Interface mutations in a minibinder against a Nostoc type 11 methyltransferase

The starting design is a helical minibinder of 88 residues, modelled against a type 11 methyltransferase from Nostoc. All structures and effects on binding described here come from computation, not laboratory measurement.

Target sequence: MVGHKHNKLMYDKYGERYHLKRNNEEDNLWNEYLDIPSMTKLIKNNVNQRNVLDLGCGSGKFAAKVKSWGGNVIGLDQSSTMIEIARKEHPGIEFYVGIAEELPFGDKSFELIYSCLMVHYVKELSPLFAEVARVMQSFGKFIFSFHHPFDEVTNKLWNGSTYNVTMRPYFHNDEYRWNMFDDMELVSYHHTFDTIFTSLNENGFVVERLIEPTPNYSTRDKYPRFYERTSNYPSFCAISAIYLPGEELAKLSPSAN

Starting design: MKFEEAKKEVIKLLDELLKKGAKQYEVYETYRKASPGWKGLSEEEIIELQDINAKYFIEVRLADLGVWAKKNGLDPKEFLKKVREELN

Predicted structure:
Amino acid sequence: MVGHKHNKLMYDKYGERYHLKRNNEEDNLWNEYLDIPSMTKLIKNNVNQRNVLDLGCGSGKFAAKVKSWGGNVIGLDQSSTMIEIARKEHPGIEFYVGIAEELPFGDKSFELIYSCLMVHYVKELSPLFAEVARVMQSFGKFIFSFHHPFDEVTNKLWNGSTYNVTMRPYFHNDEYRWNMFDDMELVSYHHTFDTIFTSLNENGFVVERLIEPTPNYSTRDKYPRFYERTSNYPSFCAISAIYLPGEELAKLSPSAN
Amino acid sequence: MKFEEAKKEVIKLLDELLKKGAKQYEVYETYRKASPGWKGLSEEEIIELQDINAKYFIEVRLADLGVWAKKNGLDPKEFLKKVREELN
């Protein structure tokens, strides 16, 4: 849990500046052109009149979208500063301070849980997925985006016309550090795709769809260096998984008690 | 590569995975290896290929659930029929 305490301190310290950067397109290209479009594609048509959790909600910007689509959304984030911003910006939505591995919600509370760019902060995936499974209804969807496992192990250096790319060992479970901006250093954890799929499956989740977002071609003229990087090298991954627990499914048998 | 050729290739590879009892990760690997060849296809055509791949994510996992059902004294065919009904 060391990374949780460090990242909580960073978001608490820099939360207002982080929030302001999310309101500026040039400071928010990866969210605007990669994460938001792919997560919208996975979430939008699944939330109307449903109980939804925004897990790692930050300042609540995506939760507001879900509410506008007819979802009964609540948000949770470990940063008390981010939650204070979220409550102020979105007073019609309930927000809670807490950690993802120990959710303050009852069993089977949600029909859909989504998490935008939070899972890579979590060292131990199985406890996270077990807690998501506990609060999710059977046949509910867990939809999440994270740092792409290949991006986590690559270094990309601009040479004036394209990127020179080198790769570090992929099969090591490593902690890594990176900066959201100059002073805001965050701790994240590399997991292979095999580890991610295995951890989901062991906790009753079935992956139904995986997206590796690339930018819209129209960004090429406006943001050519961003387009060069993100159209050729992965940045994020988004997964939609369905909760199908074997023991709950056994109750569908005619002989089940 | 033309869309119909890409579609036939993806379906063939995914059917082979299903027959051998592959893991969901192997479905992702098939997608990753095939998707560079989709350059030049329309967004609608790429979405159709992604939808085909997504179906196979479900199918390989349902095979595993069938094995689980048998180990737990359930009829795999009947169990999976009910699971599919709930997914619709």
């Amino acid at each position: 849990m060391v990374g949780h305490k460090h990242n909580k301190l960073m978001y608490d310290k820099y939360g207002e500046r982080y929030h302001l950067k999310r309101n500026n397109e040039e400071d928010n290209l990866w969210n605007e052109y990669l994460d938001i479009p792919s997560m919208t594609k996975l979430i939008k048509n699944n939330v109307n009149q449903r109980n939804v959790l925004d897990l790692g909600c930050g300042s609540g910007k995506f939760a507001a979208k879900v509410k506008s689509w007819g979802g009964n959304v609540i948000g949770l984030d470990q940063s008390s500063t981010m939650i204070e911003i979220a409550r102020k910006e979105h007073p019609g939505i309930e927000f809670y301070v807490g950690i993802a591995e120990e959710l303050p919600f009852g069993d089977k509370s949600f029909e859909l849980i989504y998490s935008c760019l939070m899972v890579h902060y979590v060292k131990e995936l199985s406890p996270l997925f077990a807690e998501v499974a506990r609060v999710m209804q059977s046949f509910g969807k867990f939809i999440f985006s994270f740092h792409h496992p290949f991006d986590e192990v690559t270094n990309k250096l601009w040479n004036g016309s394209t990127y020179n790319v080198t790769m570090r060992p992929y099969f090591h479970n490593d902690e890594y550090r990176w900066n959201m901006f100059d002073d805001m250093e965050l701790v994240s954890y590399h997991h292979t795709f095999d580890t991610i799929f295995t951890s989901l499956n062991e906790n009753g989740f079935v992956v139904e769809r995986l997206i590796e977002p690339t930018p819209n071609y129209s960004t090429r003229d406006k943001y050519p260096r961003f387009y060069e990087r993100t159209s050729n090298y992965p940045s994020f991954c988004a997964i939609s998984a369905i909760y199908l627990p074997g023991e709950e499914l056994a109750k569908l048998s005619p002989s089940a008690n | 590569m033309k869309f119909e050729e890409a579609k036939k290739e993806v379906i063939k590879l995914l059917d082979e995975l299903l027959k051998k009892g592959a893991k969901q990760y192997e479905v992702y690997e098939t997608y990753r290896k095939a998707s560079p060849g989709w350059k030049g296809l329309s967004e609608e055509e790429i979405i159709e290929l992604q939808d085909i791949n997504a179906k196979y994510f479900i199918e390989v996992r349902l095979a595993d659930l069938g094995v689980w059902a048998k180990k737990n004294g359930l009829d795999p065919k009947e169990f999976l029929k009910k699971v599919r009904e709930e997914l619709n």

The binder's helix 2 lies against the target's Phe193 and Phe197. Helix 3 crosses the target strand running from Val206 to Leu210, where binder Asp51 forms a salt bridge with target Arg209. Helix 4 covers the target's Phe139, Leu249 and Leu252.

Variant 1. Phe57Asp replaces a ring on binder helix 3 that rests against the target's Phe197, Val207, Glu208, Arg209 and Leu210. With this mutation, recognition of the target is predicted to deteriorate sharply. The variant has no reliable placement on the target. A likely reason is that a short, charged side chain leaves a largely hydrophobic patch unfilled and is costly to strip of water. The starting design is retained.

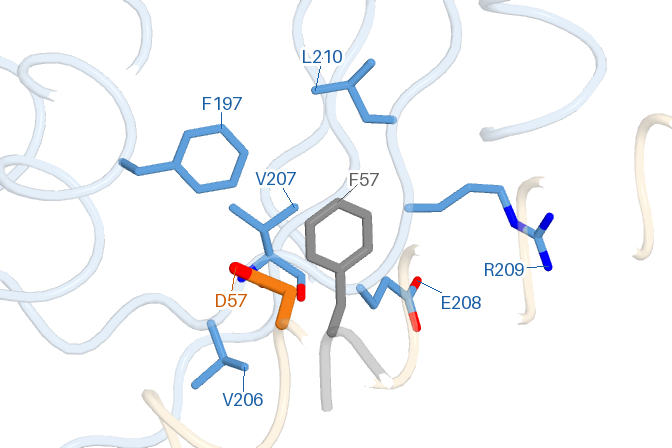
Phe57Asp laid onto the earlier design's pose near target Phe197 and Val206 to Leu210, with the old side chain gray, the new one orange and target residues blue. Here and below, any dashes link polar atoms that lie close in one sampled model; the text goes by what most predictions agree on, which may be fewer bonds.

Variant 2. Gln24Ile + Ile58Tyr alters two helices. Binder Gln24 touches the target's Phe197, Val206 and Val207 and hydrogen-bonds to Asn201 and the Val207 backbone, while binder Ile58 meets target Glu208. Predicted binding moves steeply downward, and the pose becomes uncertain. Isoleucine cannot make the glutamine's hydrogen bonds, and tyrosine may crowd the strand, but the two effects cannot be separated here. Neither mutation is kept.

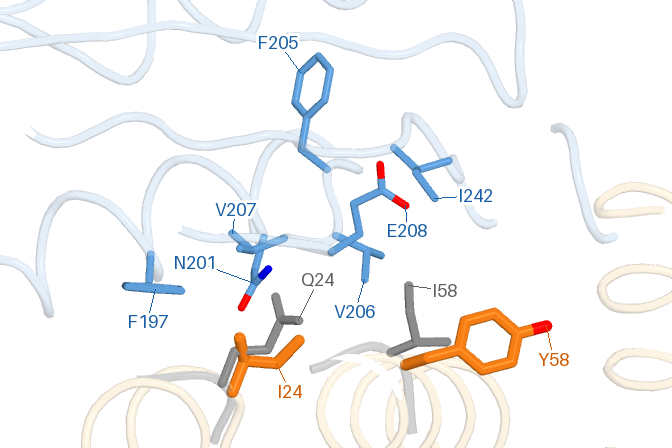
Gln24Ile + Ile58Tyr laid onto the earlier design's pose, with target residues including Phe197, Asn201, Val207 and Glu208.

Variant 3. Tyr25Ile + Glu86Lys changes binder Tyr25, which lies on the target's Phe193, Asp194 and Phe197, and binder Glu86, which lies on Phe139 and Leu252. Against the starting design, the computed outcome is positive for binding. Both new residues touch the same partners as the old ones, so the contacts do not explain the gain, and neither mutation can be credited alone. Both are carried forward in what is now the best design so far.

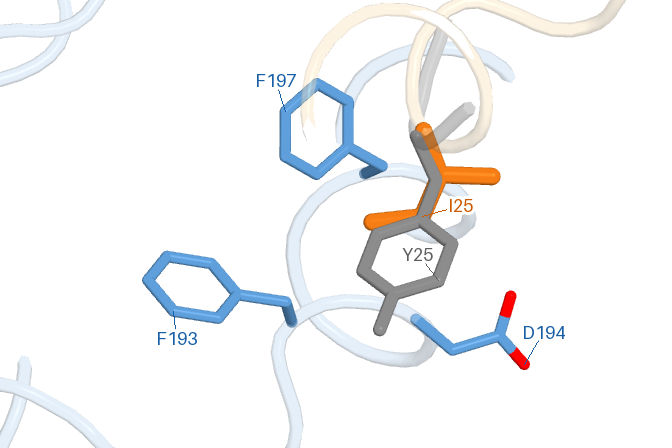
Tyr25Ile beside target Phe193, Asp194 and Phe197.

Variant 4. Lys86Thr shortens the helix 4 side chain that reaches the target's Phe139 and Leu252. The variant is expected to lose much of its affinity for the target, and no dependable pose emerges. Threonine probably lacks the reach that lysine and glutamate share, and branching next to the backbone is less favorable in a helix. Lys86 stays.

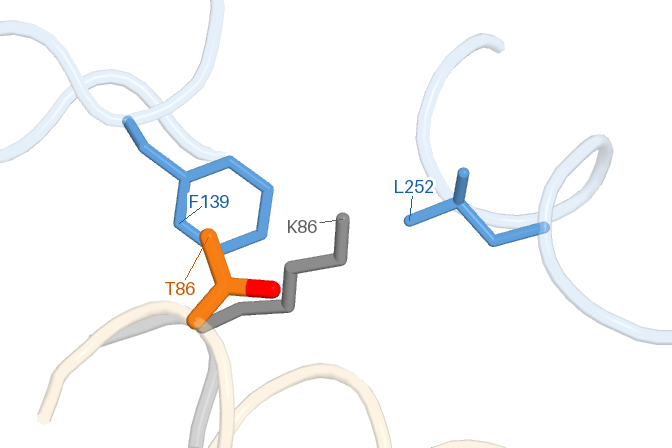
Lys86Thr with target Phe139 and Leu252.

Variant 5. Gln24Leu exchanges the binder amide that hydrogen-bonds to the target's Asn201 and Val207 backbone for a hydrocarbon of similar size. Modelled affinity, with the best design so far as reference, decreases greatly. The binder cannot be placed with confidence. Leucine should suit the neighboring Phe197 and Val206 of the target, so this single mutation suggests that the hydrogen bonds are what matter, in line with variant 2. Gln24 stays.

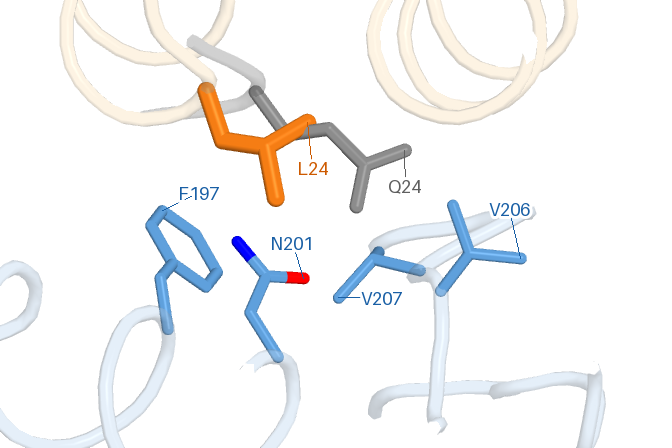
Gln24Leu with target Phe197, Asn201, Val206 and Val207.

Variant 6. Phe57Met puts a flexible, sulfur-containing chain in place of the binder ring that spans the target's Phe197 and Val207 to Leu210. With Met57 in place, the binder is predicted to outperform the best design so far. Methionine touches only Phe197 and Val207, but contacts appear elsewhere: binder Ala54 meets target Glu208, binder Phe79 meets target Ala250, and binder Arg61 regains a hydrogen bond to the target's Asn201 backbone. Unlike aspartate, methionine keeps the site hydrophobic, and its slimmer shape may let the helix settle more comfortably. The mutation is carried forward.

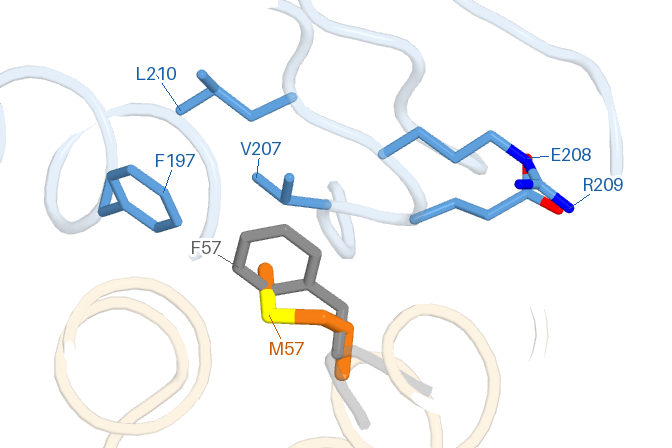
Phe57Met with target Phe197 and Val207 to Leu210.

Variant 7. Ala54Lys adds length and charge where a methyl group on binder helix 3 fits against the target's Glu208 and Arg209. Recognition of the target is expected to deteriorate. Lys54 forms a salt bridge with Glu208 but also comes close to the like charge of target Lys141. Binder Tyr28 loses its hydrogen bond to target Glu212, and binder Met57 loses contact with target Phe197. Repulsion and added bulk plausibly outweigh the new ion pair, and Ala54 is retained.

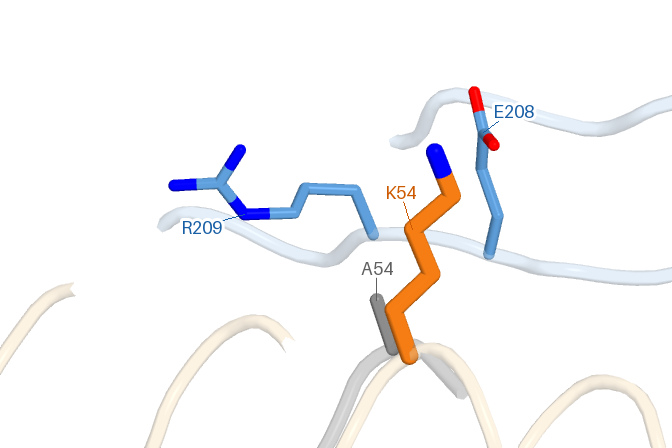
Ala54Lys beside target Glu208 and Arg209.

Variant 8. Gly73Trp + Lys86Leu changes a binder loop glycine that only grazes target Ala256, along with the lysine on the target's Phe139 and Leu252. The predicted direction of binding is strongly downward. Trp73 finds no stable partner, while Leu86 keeps both of the lysine's. Binder Leu65 gains target Leu249, but the binder's Ala54, Trp68 and Phe79 lose the target's Glu208, Glu247 and Ala250, respectively. Either mutation could cause this rearrangement, and both are discarded.

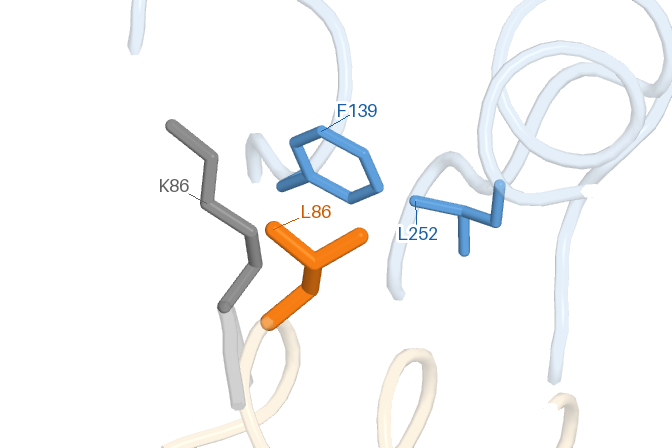
Lys86Leu, from the Gly73Trp + Lys86Leu variant, with target Phe139 and Leu252.

Variant 9. Met57Asp + Arg61Gln alters two residues on binder helix 3. Met57 sits on the target's Phe197 and Val207, and Arg61 touches Asn201 and Val206 and hydrogen-bonds to the Asn201 backbone. Relative to the best design so far, the computed outcome is strongly negative for binding, with no trustworthy pose. Given variant 1, aspartate in the hydrophobic site may be explanation enough, leaving the effect of Gln61 unknown. Neither mutation is kept.

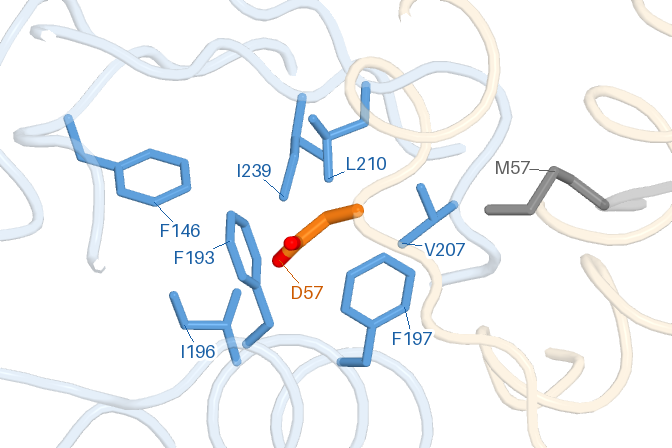
Met57Asp laid onto the earlier design's pose, with target residues including Phe193, Phe197, Val207 and Leu210.

Variant 10. Lys86Leu is now made alone, at the binder position facing the target's Phe139 and Leu252. The variant is predicted to lose affinity by a wide margin. Leucine still touches both residues, but binder Arg61 shifts its hydrogen bond from the backbone of target Asn201 to that of Leu244. Binder Ile25 loses target Asp194, and binder Ala54 loses target Arg209. This mutation could therefore account for variant 8 by itself. The local contacts do not explain the loss, although the site may prefer a long chain whose charged tip can reach water. Lys86 stays.

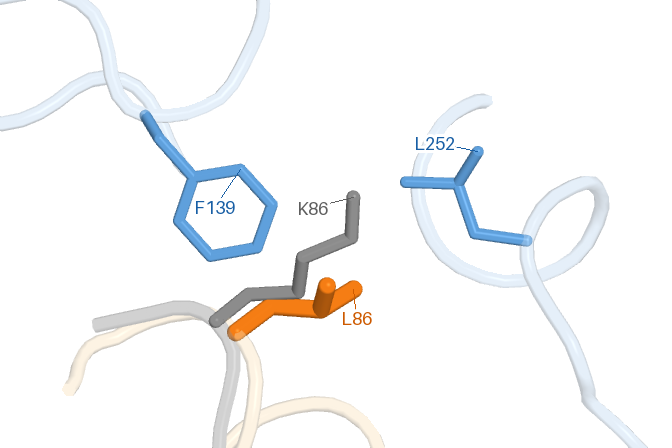
Lys86Leu as a single mutation, with target Phe139 and Leu252.

Variant 11. Lys86Val places a small, branched hydrophobic residue at the same binder position, over the target's Phe139 and Leu252. Predicted affinity again decreases greatly from that of the best design so far. Valine touches Phe139 but no longer Leu252. Together with threonine and leucine, it suggests that compact, uncharged side chains suit this position poorly. Lys86 is retained.

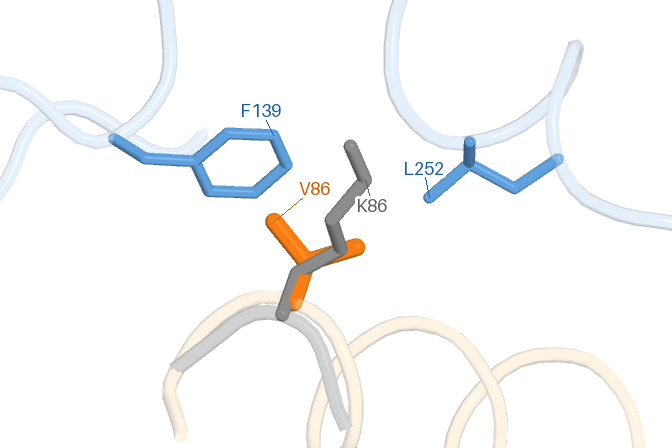
Lys86Val with target Phe139 and Leu252.

Variant 12. Lys23Ser + Arg61Tyr changes a binder loop lysine with no lasting target contact, and the arginine that touches the target's Val206 and hydrogen-bonds to its Asn201 backbone. With both mutations in place, the binder is modelled to fall far short of the best design so far. Ser23 also stays clear of the target, while Tyr61 rests on Val206 and Leu244 without the hydrogen bond. Binder Gln24 loses its own bond to Asn201 and its contact with Val206, and binder Ala54 loses target Glu208. The binder's Leu74 and Phe79 gain the target's Ser253 and Leu252, respectively. Disrupted bonding around Asn201 is the likelier cause, although Tyr61 is not tested alone. Both mutations are dropped.

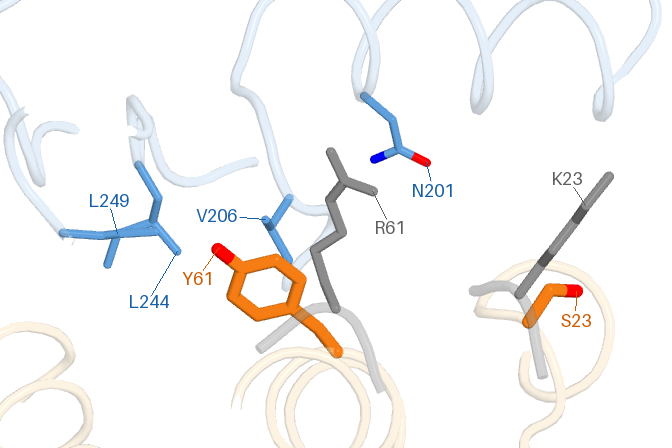
Arg61Tyr + Lys23Ser with target Asn201, Val206, Leu244 and Leu249.

Variant 13. Met57Val + Ile58Lys replaces the binder methionine on the target's Phe197 and Val207, and its neighbor, which now only brushes Val206 to Glu208 and Ile242. Should both mutations be made, recognition of the target is predicted to deteriorate markedly. The pose is too uncertain to assign contacts. Valine may be too short to fill the site as methionine and phenylalanine do, and lysine brings a charge near hydrophobic residues. Their shares are unresolved, and neither is kept.

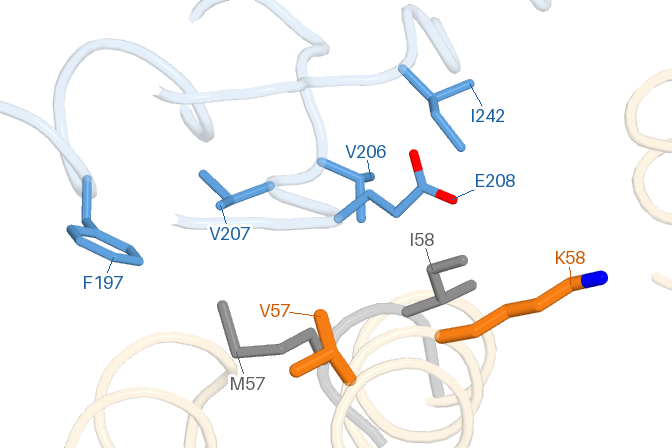
Met57Val + Ile58Lys laid onto the earlier design's pose, with target Phe197, Val206 to Glu208 and Ile242.

Variant 14. Leu74Ile swaps one isomer for another in a binder loop that touches target Ala250. Computed binding is essentially level with that of the best design so far. Isoleucine keeps the contact, which suggests that this edge position is indifferent to where the chain branches. Leu74 is retained.

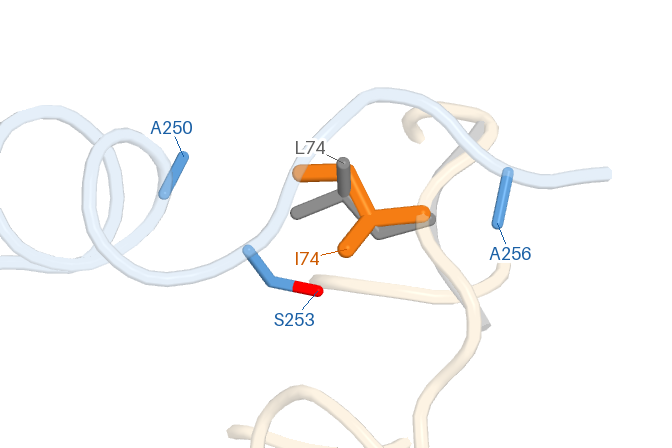
Leu74Ile with target Ala250, Ser253 and Ala256.

The best design overall is variant 6, which carries Tyr25Ile + Phe57Met + Glu86Lys. It has a confidently modelled interface and is predicted to bind far better than the starting design.

Final design: MKFEEAKKEVIKLLDELLKKGAKQIEVYETYRKASPGWKGLSEEEIIELQDINAKYMIEVRLADLGVWAKKNGLDPKEFLKKVREKLN

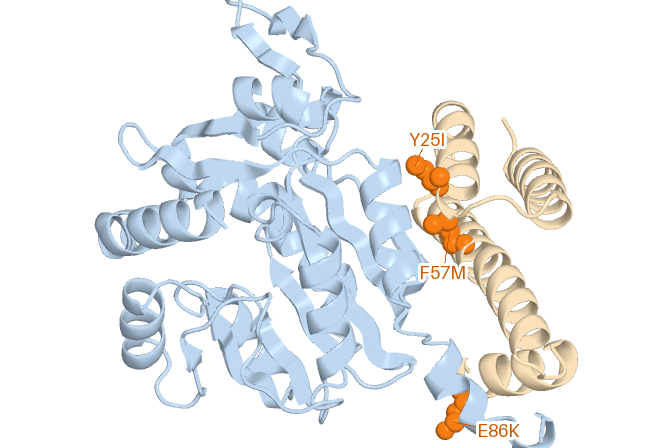
The final complex, with the target pale blue, the binder pale orange and the side chains that differ from the start as orange spheres.

The predictions favor a binder that covers the target's hydrophobic patch around Phe197 and Val207 while hydrogen-bonding at its rim. At binder position 57 they favor a long hydrophobic side chain, methionine over phenylalanine, and isoleucine at 25 is compatible with the same patch. Gln24 supplies hydrogen bonds to the target's Asn201 and Val207 backbone. Arg61 also bonds to Asn201, although the evidence for keeping it comes only from paired mutations. Position 54 does better as alanine than as lysine, while position 86, over the target's Phe139 and Leu252, appears to need a long, flexible, charged residue such as lysine. The binder's Tyr28, Arg32 and Asp51 add polar contacts to the target's Glu212 and Arg209, and its Trp68, Phe79, Val83 and Leu87 add hydrophobic cover, but none of these was varied. The changes to avoid are aspartate at 57, an aliphatic residue at 24, a long positive side chain at 54, and threonine, valine or leucine at 86.